The binder covers a patch of helices and loops on its target, a glutamine amidotransferase domain-containing protein, where lysines and aspartates lie among phenylalanines. It is a 72-residue minibinder that meets this surface with two helices and the loop between them.

Target sequence: MRPNIGISLRITYAKDYDEKRDSLSHDWPKLMEKLGVNIVFIPNSLKNVHSYLTELNLSGFIISGGDNVGDDVERDKTEIEMIKFATKNKIPLFGVCRGMQIINKFFDGTVSVNEKSNHVGKHHTVNIVNRNFFRFFKNRNAKVNSFHNNLIYTENLGCDLIPFATVSGDGTVEGFFHKFFPIIGVMWHPERRTTLESKTLLKHFFVKNPLFIH

Starting binder: MTNEEIKELFESRIQELKEKEIGLTDSVMSDEEAYEKYSDLAIERFDASEKYEAFLRRVAEANGDGDDDDDD

In silico complex, binder last:
Amino acid sequence: MRPNIGISLRITYAKDYDEKRDSLSHDWPKLMEKLGVNIVFIPNSLKNVHSYLTELNLSGFIISGGDNVGDDVERDKTEIEMIKFATKNKIPLFGVCRGMQIINKFFDGTVSVNEKSNHVGKHHTVNIVNRNFFRFFKNRNAKVNSFHNNLIYTENLGCDLIPFATVSGDGTVEGFFHKFFPIIGVMWHPERRTTLESKTLLKHFFVKNPLFIH
Amino acid sequence: MTNEEIKELFESRIQELKEKEIGLTDSVMSDEEAYEKYSDLAIERFDASEKYEAFLRRVAEANGDGDDDDDD
């Protein structure tokens, strides 16, 4: 039986009229098929997210990217409930870009905006700095995509978040994990032009053994 | 209670919860009850922080809008 992974959605609006929609890039279903898992959408419009999550018996969660934390209260509340549920129930949770940022906020971290940063629209090199992650990367220097203006420096990290990937020279954290909970965050988009490294990391985390990070 | 006194109560409570989390860090990986308590504390700390942010927003709306716009 394929694992069922819940994924959060971006709020968008119809082009010509006032209708809220939950949206997800086709990159995610394509990646999830390659991982051998089922995708389950977690709607932003539910009054009782906790009951929804309980009844679905999901094996993991993804908090997707796109937009900024704080742009849509319904999305923020839904994703916070996903984090609370995963934390309480030891369910693997993986945050991507904005998803990493809301995880950081959940653990009392902050985000810095650096308009002079060269993190937008380029690939850049991260150093893999935690031994539990070495096996997923060919080299301790890995190339990742970058589509963000928001940065997390070491001093911005929330409680018990530990870096596994950093950018040399400017101190930004591009990947972290939680010391005790099965939670990973990355600032790049593994669903966009998925590398073997990102695929292997995600498959191991959701299908094989999320506790490798501890 | 003054706004500053309320702010201090929020900050004190959040700090207390952080210290309780730290006190469990050595046992949380090996003791399921410690894990459950630690996860409950993390959730409670987040909720307290959200209430504090809401309080600060209310204070800023009463004062910040007033400070900048009181005199036109």

All structures and effects described here come from computer prediction, and none has been measured. Each design edits the reference, meaning the best binder so far, and is compared with it.

## Design 1: position 39

In the binder's second helix, S39 rests against the target's T87 and F181. What does S39E do?

It is expected to reduce affinity sharply. No reliable bound arrangement emerges, so the new contacts are unknown. A longer, charged side chain may fit poorly so close to a phenylalanine ring.

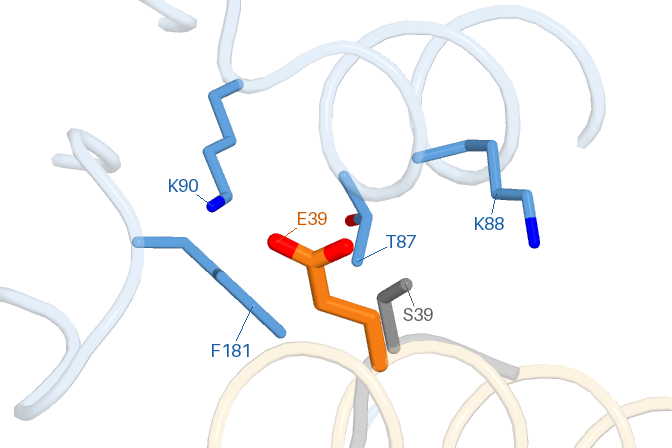
S39E near the target's T87, K88, K90 and F181, with the old side chain in gray, the new one in orange and target residues in blue. Dashes in these pictures mark polar contacts in a single prediction; the text counts only contacts that most of the models share.

## Design 2: position 51

K51, also in the second helix, has no lasting contact with the target. How does K51A fare?

This edit is expected to enhance affinity, and it enters the reference. A51 makes no steady contact either, and the binder's A42 eases away from the target's F181, so the contacts do not explain the gain. Alanine's preference for helices may play a part.

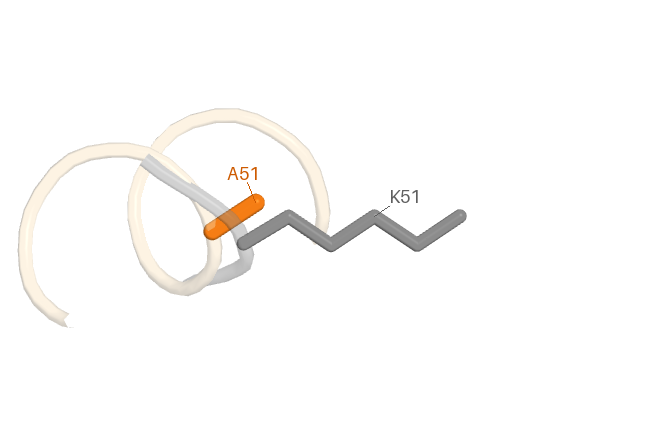
K51A, with no target residue near enough to be drawn.

## Design 3: position 43

The second helix's I43 lies against the target's K84. What follows from I43W?

A large drop in affinity is expected. The binder has no dependable placement on the target, leaving the cause uncertain. The bulky ring may be hard to accommodate in this particular binder.

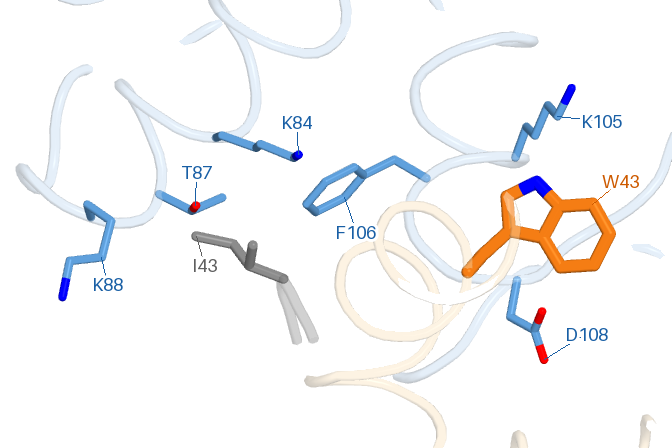
I43W laid onto the reference's pose, near the target's K84, T87, K88 and F106.

## Design 4: position 35

Y35, in the second helix, hydrogen-bonds to the backbone of the target's T87 and leans on K90 and F181. What is the effect of Y35F?

Removing the hydroxyl is expected to reduce affinity. The ring keeps its contacts with K90 and F181, but the hydrogen bond disappears. That loss is the likely cost, even though the binder's R45 picks up a bond to the backbone of the target's F106.

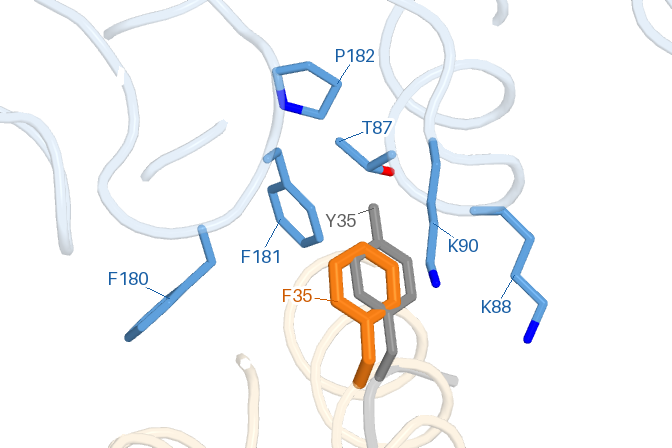
Y35F beside the target's T87, K90 and F181.

## Design 5: position 42

A42, in the second helix, only grazes the target's F106 and F181. What happens with A42D?

Affinity is expected to fall steeply, and the prediction settles on no convincing complex. Aspartate probably pays heavily for shedding water between aromatic rings that cannot balance its charge.

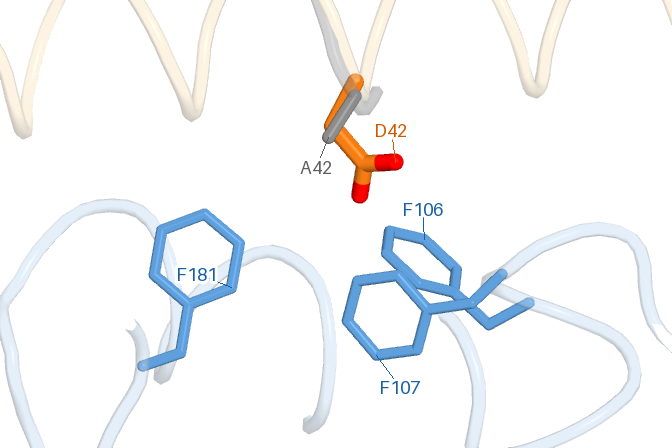
A42D superimposed on the reference's pose, near the target's F106, F107 and F181.

## Design 6: position 29

M29, in the binder's connecting loop, sits against the target's F180. What does M29R bring?

The edit is expected to enhance affinity and is carried forward. R29 stays against F180 and adds a hydrogen bond to the backbone of the target's K179. The binder's A42 and F46 also regain contact with the target's F181 and K84, respectively. The new bond, the closer seating of the second helix, or both may contribute.

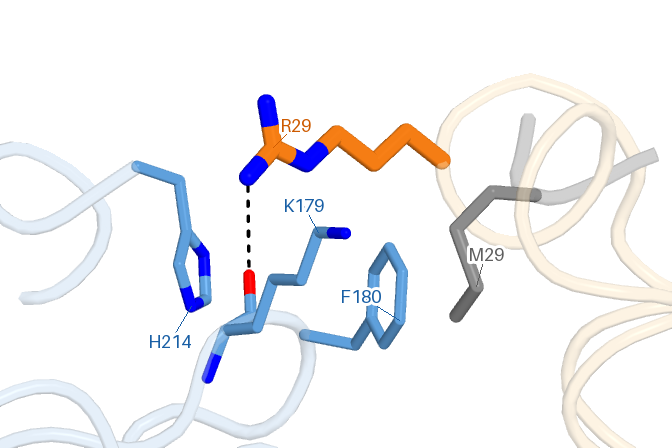
M29R near the target's K179, F180 and H214.

## Design 7: position 39

The binder's S39 still touches the target's T87 and F181. How does S39R compare?

It is expected to reduce affinity. R39 keeps those contacts and reaches the target's K88, hydrogen-bonding to its backbone. However, the binder loses Y35's bond to T87, D40's salt bridge with K88 and A42's contact with F181. Since glutamate also fares poorly here, a long side chain of either charge seems to disturb the site.

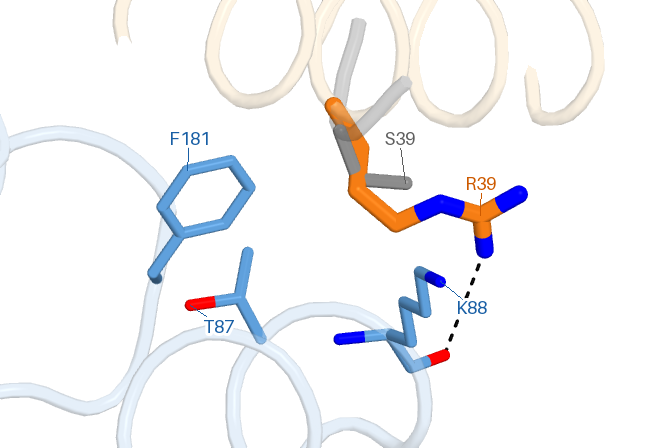
S39R among the target's T87, K88 and F181.

## Design 8: position 43

I43 rests on the target's K84 in a reference that now includes R29. What does I43W do in this setting?

Affinity is expected to stay about the same, so I43 remains. W43 lies against the target's K84 and K88 and hydrogen-bonds to T87 and the K84 backbone. Other contacts come and go, with the binder's A42 leaving F181 and F46 leaving K84, so gains and losses may cancel. This binder differs from design 3 only by M29R, which shows how an edit's predicted effect can depend on a distant residue.

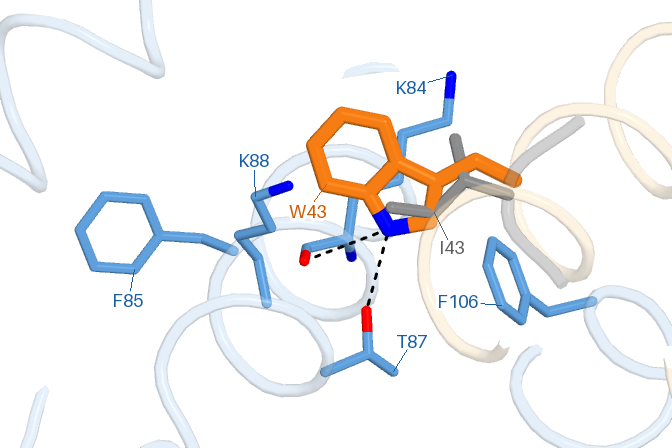
I43W beside the target's K84, T87 and K88.

## Design 9: position 29

The loop's R29 touches the target's F180 and bonds to the K179 backbone. What comes of R29I?

Lower affinity is expected. I29 contacts the target's F180 and H214, but the hydrogen bond is gone. Like methionine, isoleucine offers only nonpolar contact, which may suit this loop less well, and its branching could also restrict the backbone.

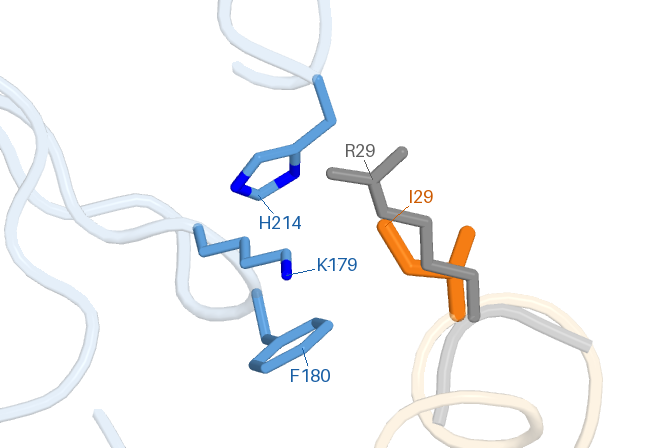
R29I near the target's K179, F180 and H214.

## Design 10: positions 38 and 46

In the second helix, Y38 hydrogen-bonds to the target's D160 and lies on F180 and F181, while F46 covers I80, K84 and F106. What do Y38I and F46A do together?

The pair is expected to reduce affinity greatly. I38 still touches both phenylalanines but cannot bond to D160, and A46 reaches only F106. The binder's R29 also loses its contacts, and E50 its salt bridge with the target's K105. Removing these rings probably loosens the center of the interface, though neither edit's share can be separated.

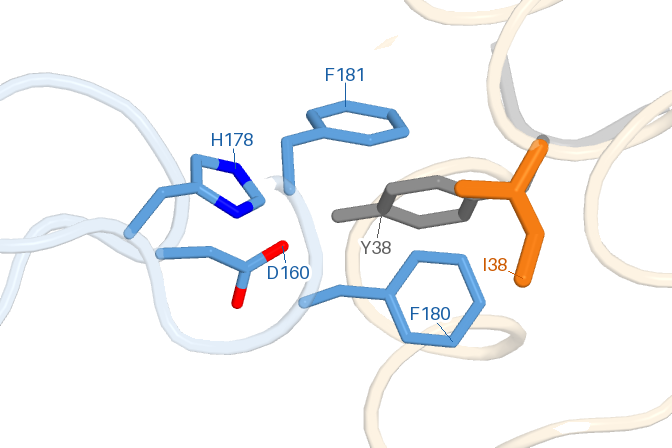
Y38I near the target's D160, H178, F180 and F181.

## Design 11: positions 10 and 25

In the first helix, F10 has no steady target contact and T25 touches the target's F180. What is the result of F10Y with T25H?

Together they are expected to enhance affinity, and both join the reference. H25 keeps the F180 contact and hydrogen-bonds to the target's D160, while Y10 makes no lasting contact. The binder's R29 and R45 gain bonds to the backbones of the target's H214 and F106, respectively. Histidine plausibly suits a spot between an aromatic ring and a carboxylate, but neither edit is tested alone.

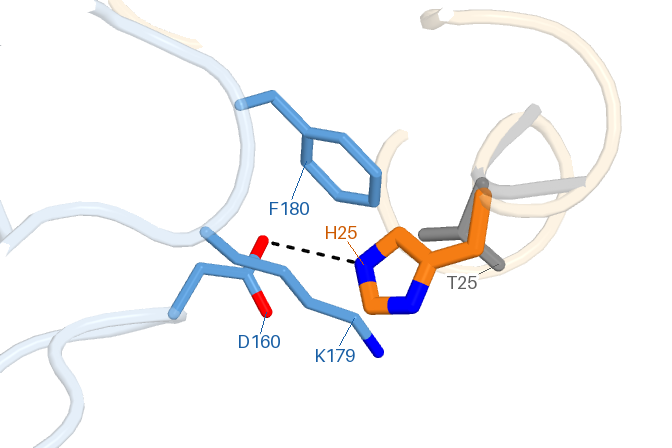
T25H beside the target's D160, K179 and F180.

## Design 12: position 32

E32, early in the second helix, forms a salt bridge with the target's K90. What does E32D do?

Little change in affinity is expected, and E32 stays. D32 keeps the salt bridge, probably because the flexible lysine can reach either acid.

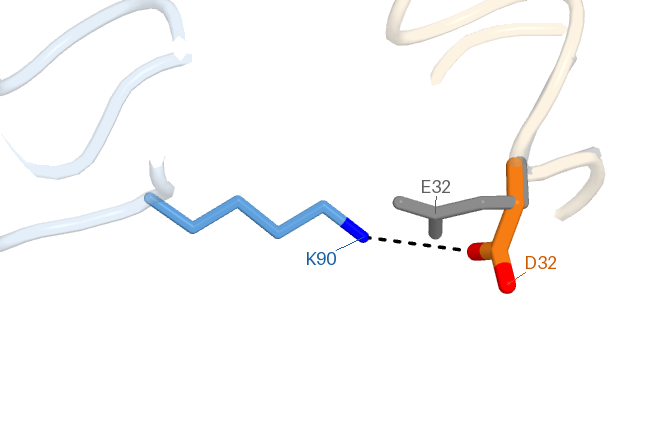
E32D next to the target's K90.

## Design 13: positions 28 and 42

The first helix's V28 touches the target's F180, and the second helix's A42 touches F181. How do V28M and A42F fare together?

A large loss of affinity is expected. M28 reaches F180 and F181, while F42 meets the target's F106 and F107. The binder shifts, and its K18 loses contact with the target's D108 and C159, salt bridge included. The added bulk probably forces this move, though either edit could be responsible.

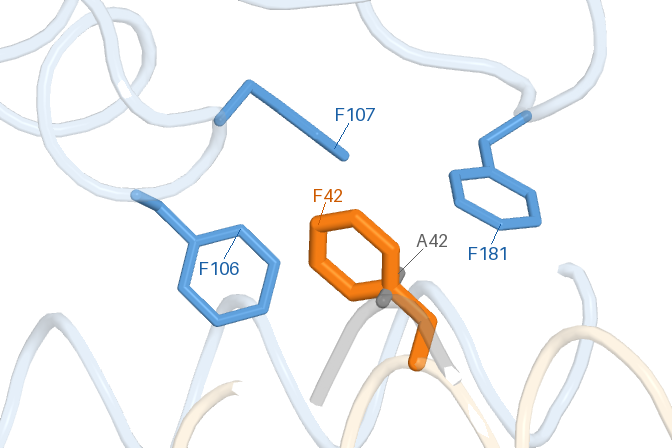
A42F among the target's F106, F107 and F181.

## Design 14: positions 46 and 50

Along the second helix, F46 covers the target's I80, K84 and F106, and E50 forms a salt bridge with K105. What about F46Y with E50M?

The pair is expected to leave affinity roughly unchanged and is not kept. Y46 preserves the ring's contacts, M50 lies along K105, and the binder's R29 loses its bond to the target's H214. Nonpolar contact may make up for the salt bridge, or the edits may offset each other.

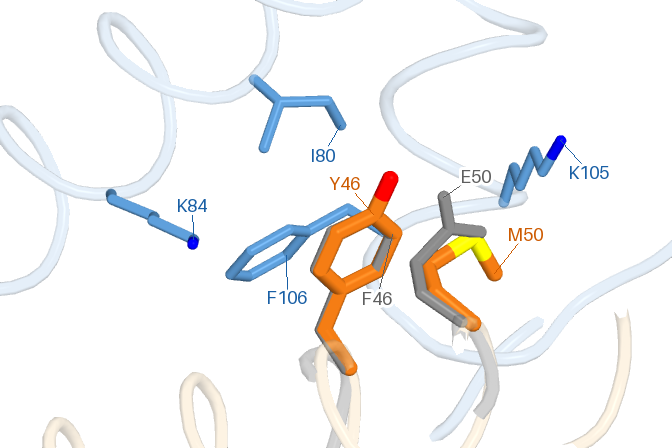
F46Y and E50M near the target's I80, K84, K105 and F106.

## Design 15: position 29

The loop's R29 now bonds to the backbones of the target's K179 and H214 and rests on F180. What does R29G do?

No clear change in affinity is expected, and R29 is retained. G29 merely brushes F180, so arginine's bonds appear dispensable in this reference. The contacts do not explain why glycine holds up where isoleucine did not, although loop flexibility or the addition of Y10 and H25 might.

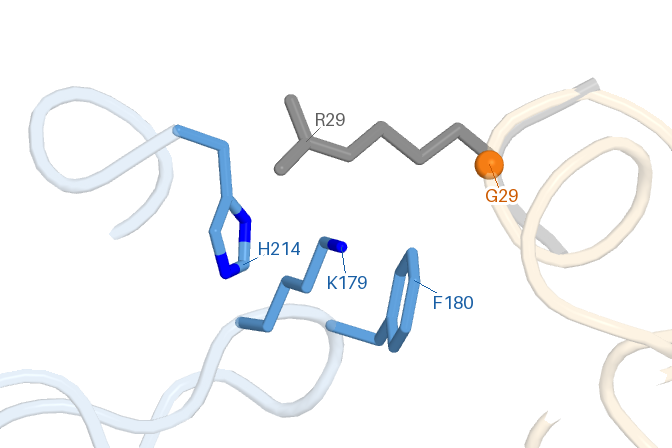
R29G near the target's K179, F180 and H214.

## Design 16: positions 25 and 40

The first helix's H25 bonds to the target's D160 and touches F180, while the second helix's D40 forms a salt bridge with K88. What follows from H25L with D40I?

These edits are expected to reduce affinity. L25 keeps only the F180 contact, and I40 has no steady partner. The binder's K18 also stops resting on the target's D108 and C159, and R29 loses its bond to H214. The lost polar pairings are a likely cause, but the effect cannot be assigned to either edit.

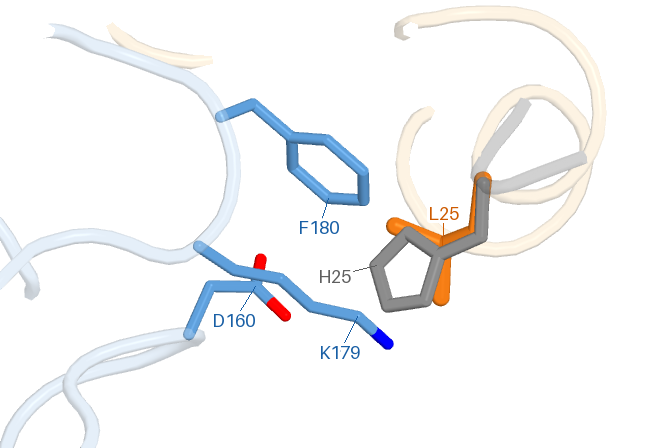
H25L beside the target's D160, K179 and F180.

## What the target wants

The best binder is design 11, which carries F10Y, T25H, M29R and K51A and is expected to have much higher affinity than the starting binder.

Final binder: MTNEEIKELYESRIQELKEKEIGLHDSVRSDEEAYEKYSDLAIERFDASEAYEAFLRRVAEANGDGDDDDDD

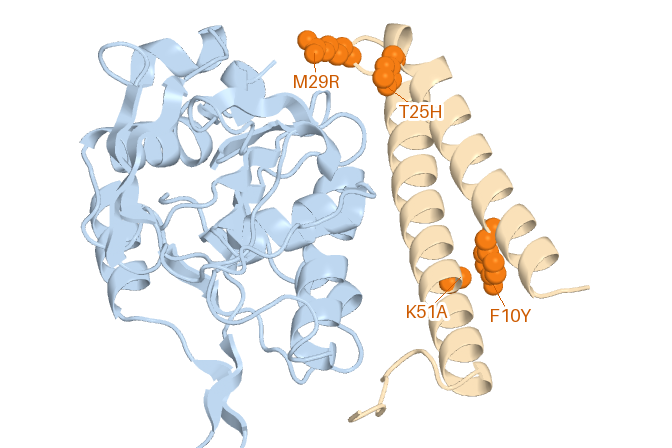
The final complex, with the target in pale blue, the binder in pale orange and side chains that differ from the start as orange spheres.

The predictions favor an aromatic core on the binder's second helix. Tyrosine at 35 supplies a hydroxyl for the target's T87 backbone. Y38 lies on the target's F180 and F181 while bonding to D160, and a ring at 46 covers I80, K84 and F106, although these two positions are reduced only together. Between them, small residues are favored, with serine at 39 and alanine at 42.

Around this core, the favored binder sets acids at 32, 40, 47, 50 and 53 against the target's lysines, and K18 against its D108. Either acid serves at 32, and the one at 50 appears replaceable. Histidine at 25, alongside Y10, is favored near the target's D160 and F180. Arginine outperforms methionine and isoleucine at 29, though glycine matches it in the final binder. Alanine at 51 helps without any steady target contact.

The predictions argue against long charged side chains at 39, aspartate at 42, enlarging 28 and 42 together, and making both 25 and 40 nonpolar. Tryptophan at 43 is at best neutral, so extra contacts alone are no reason to expect higher affinity.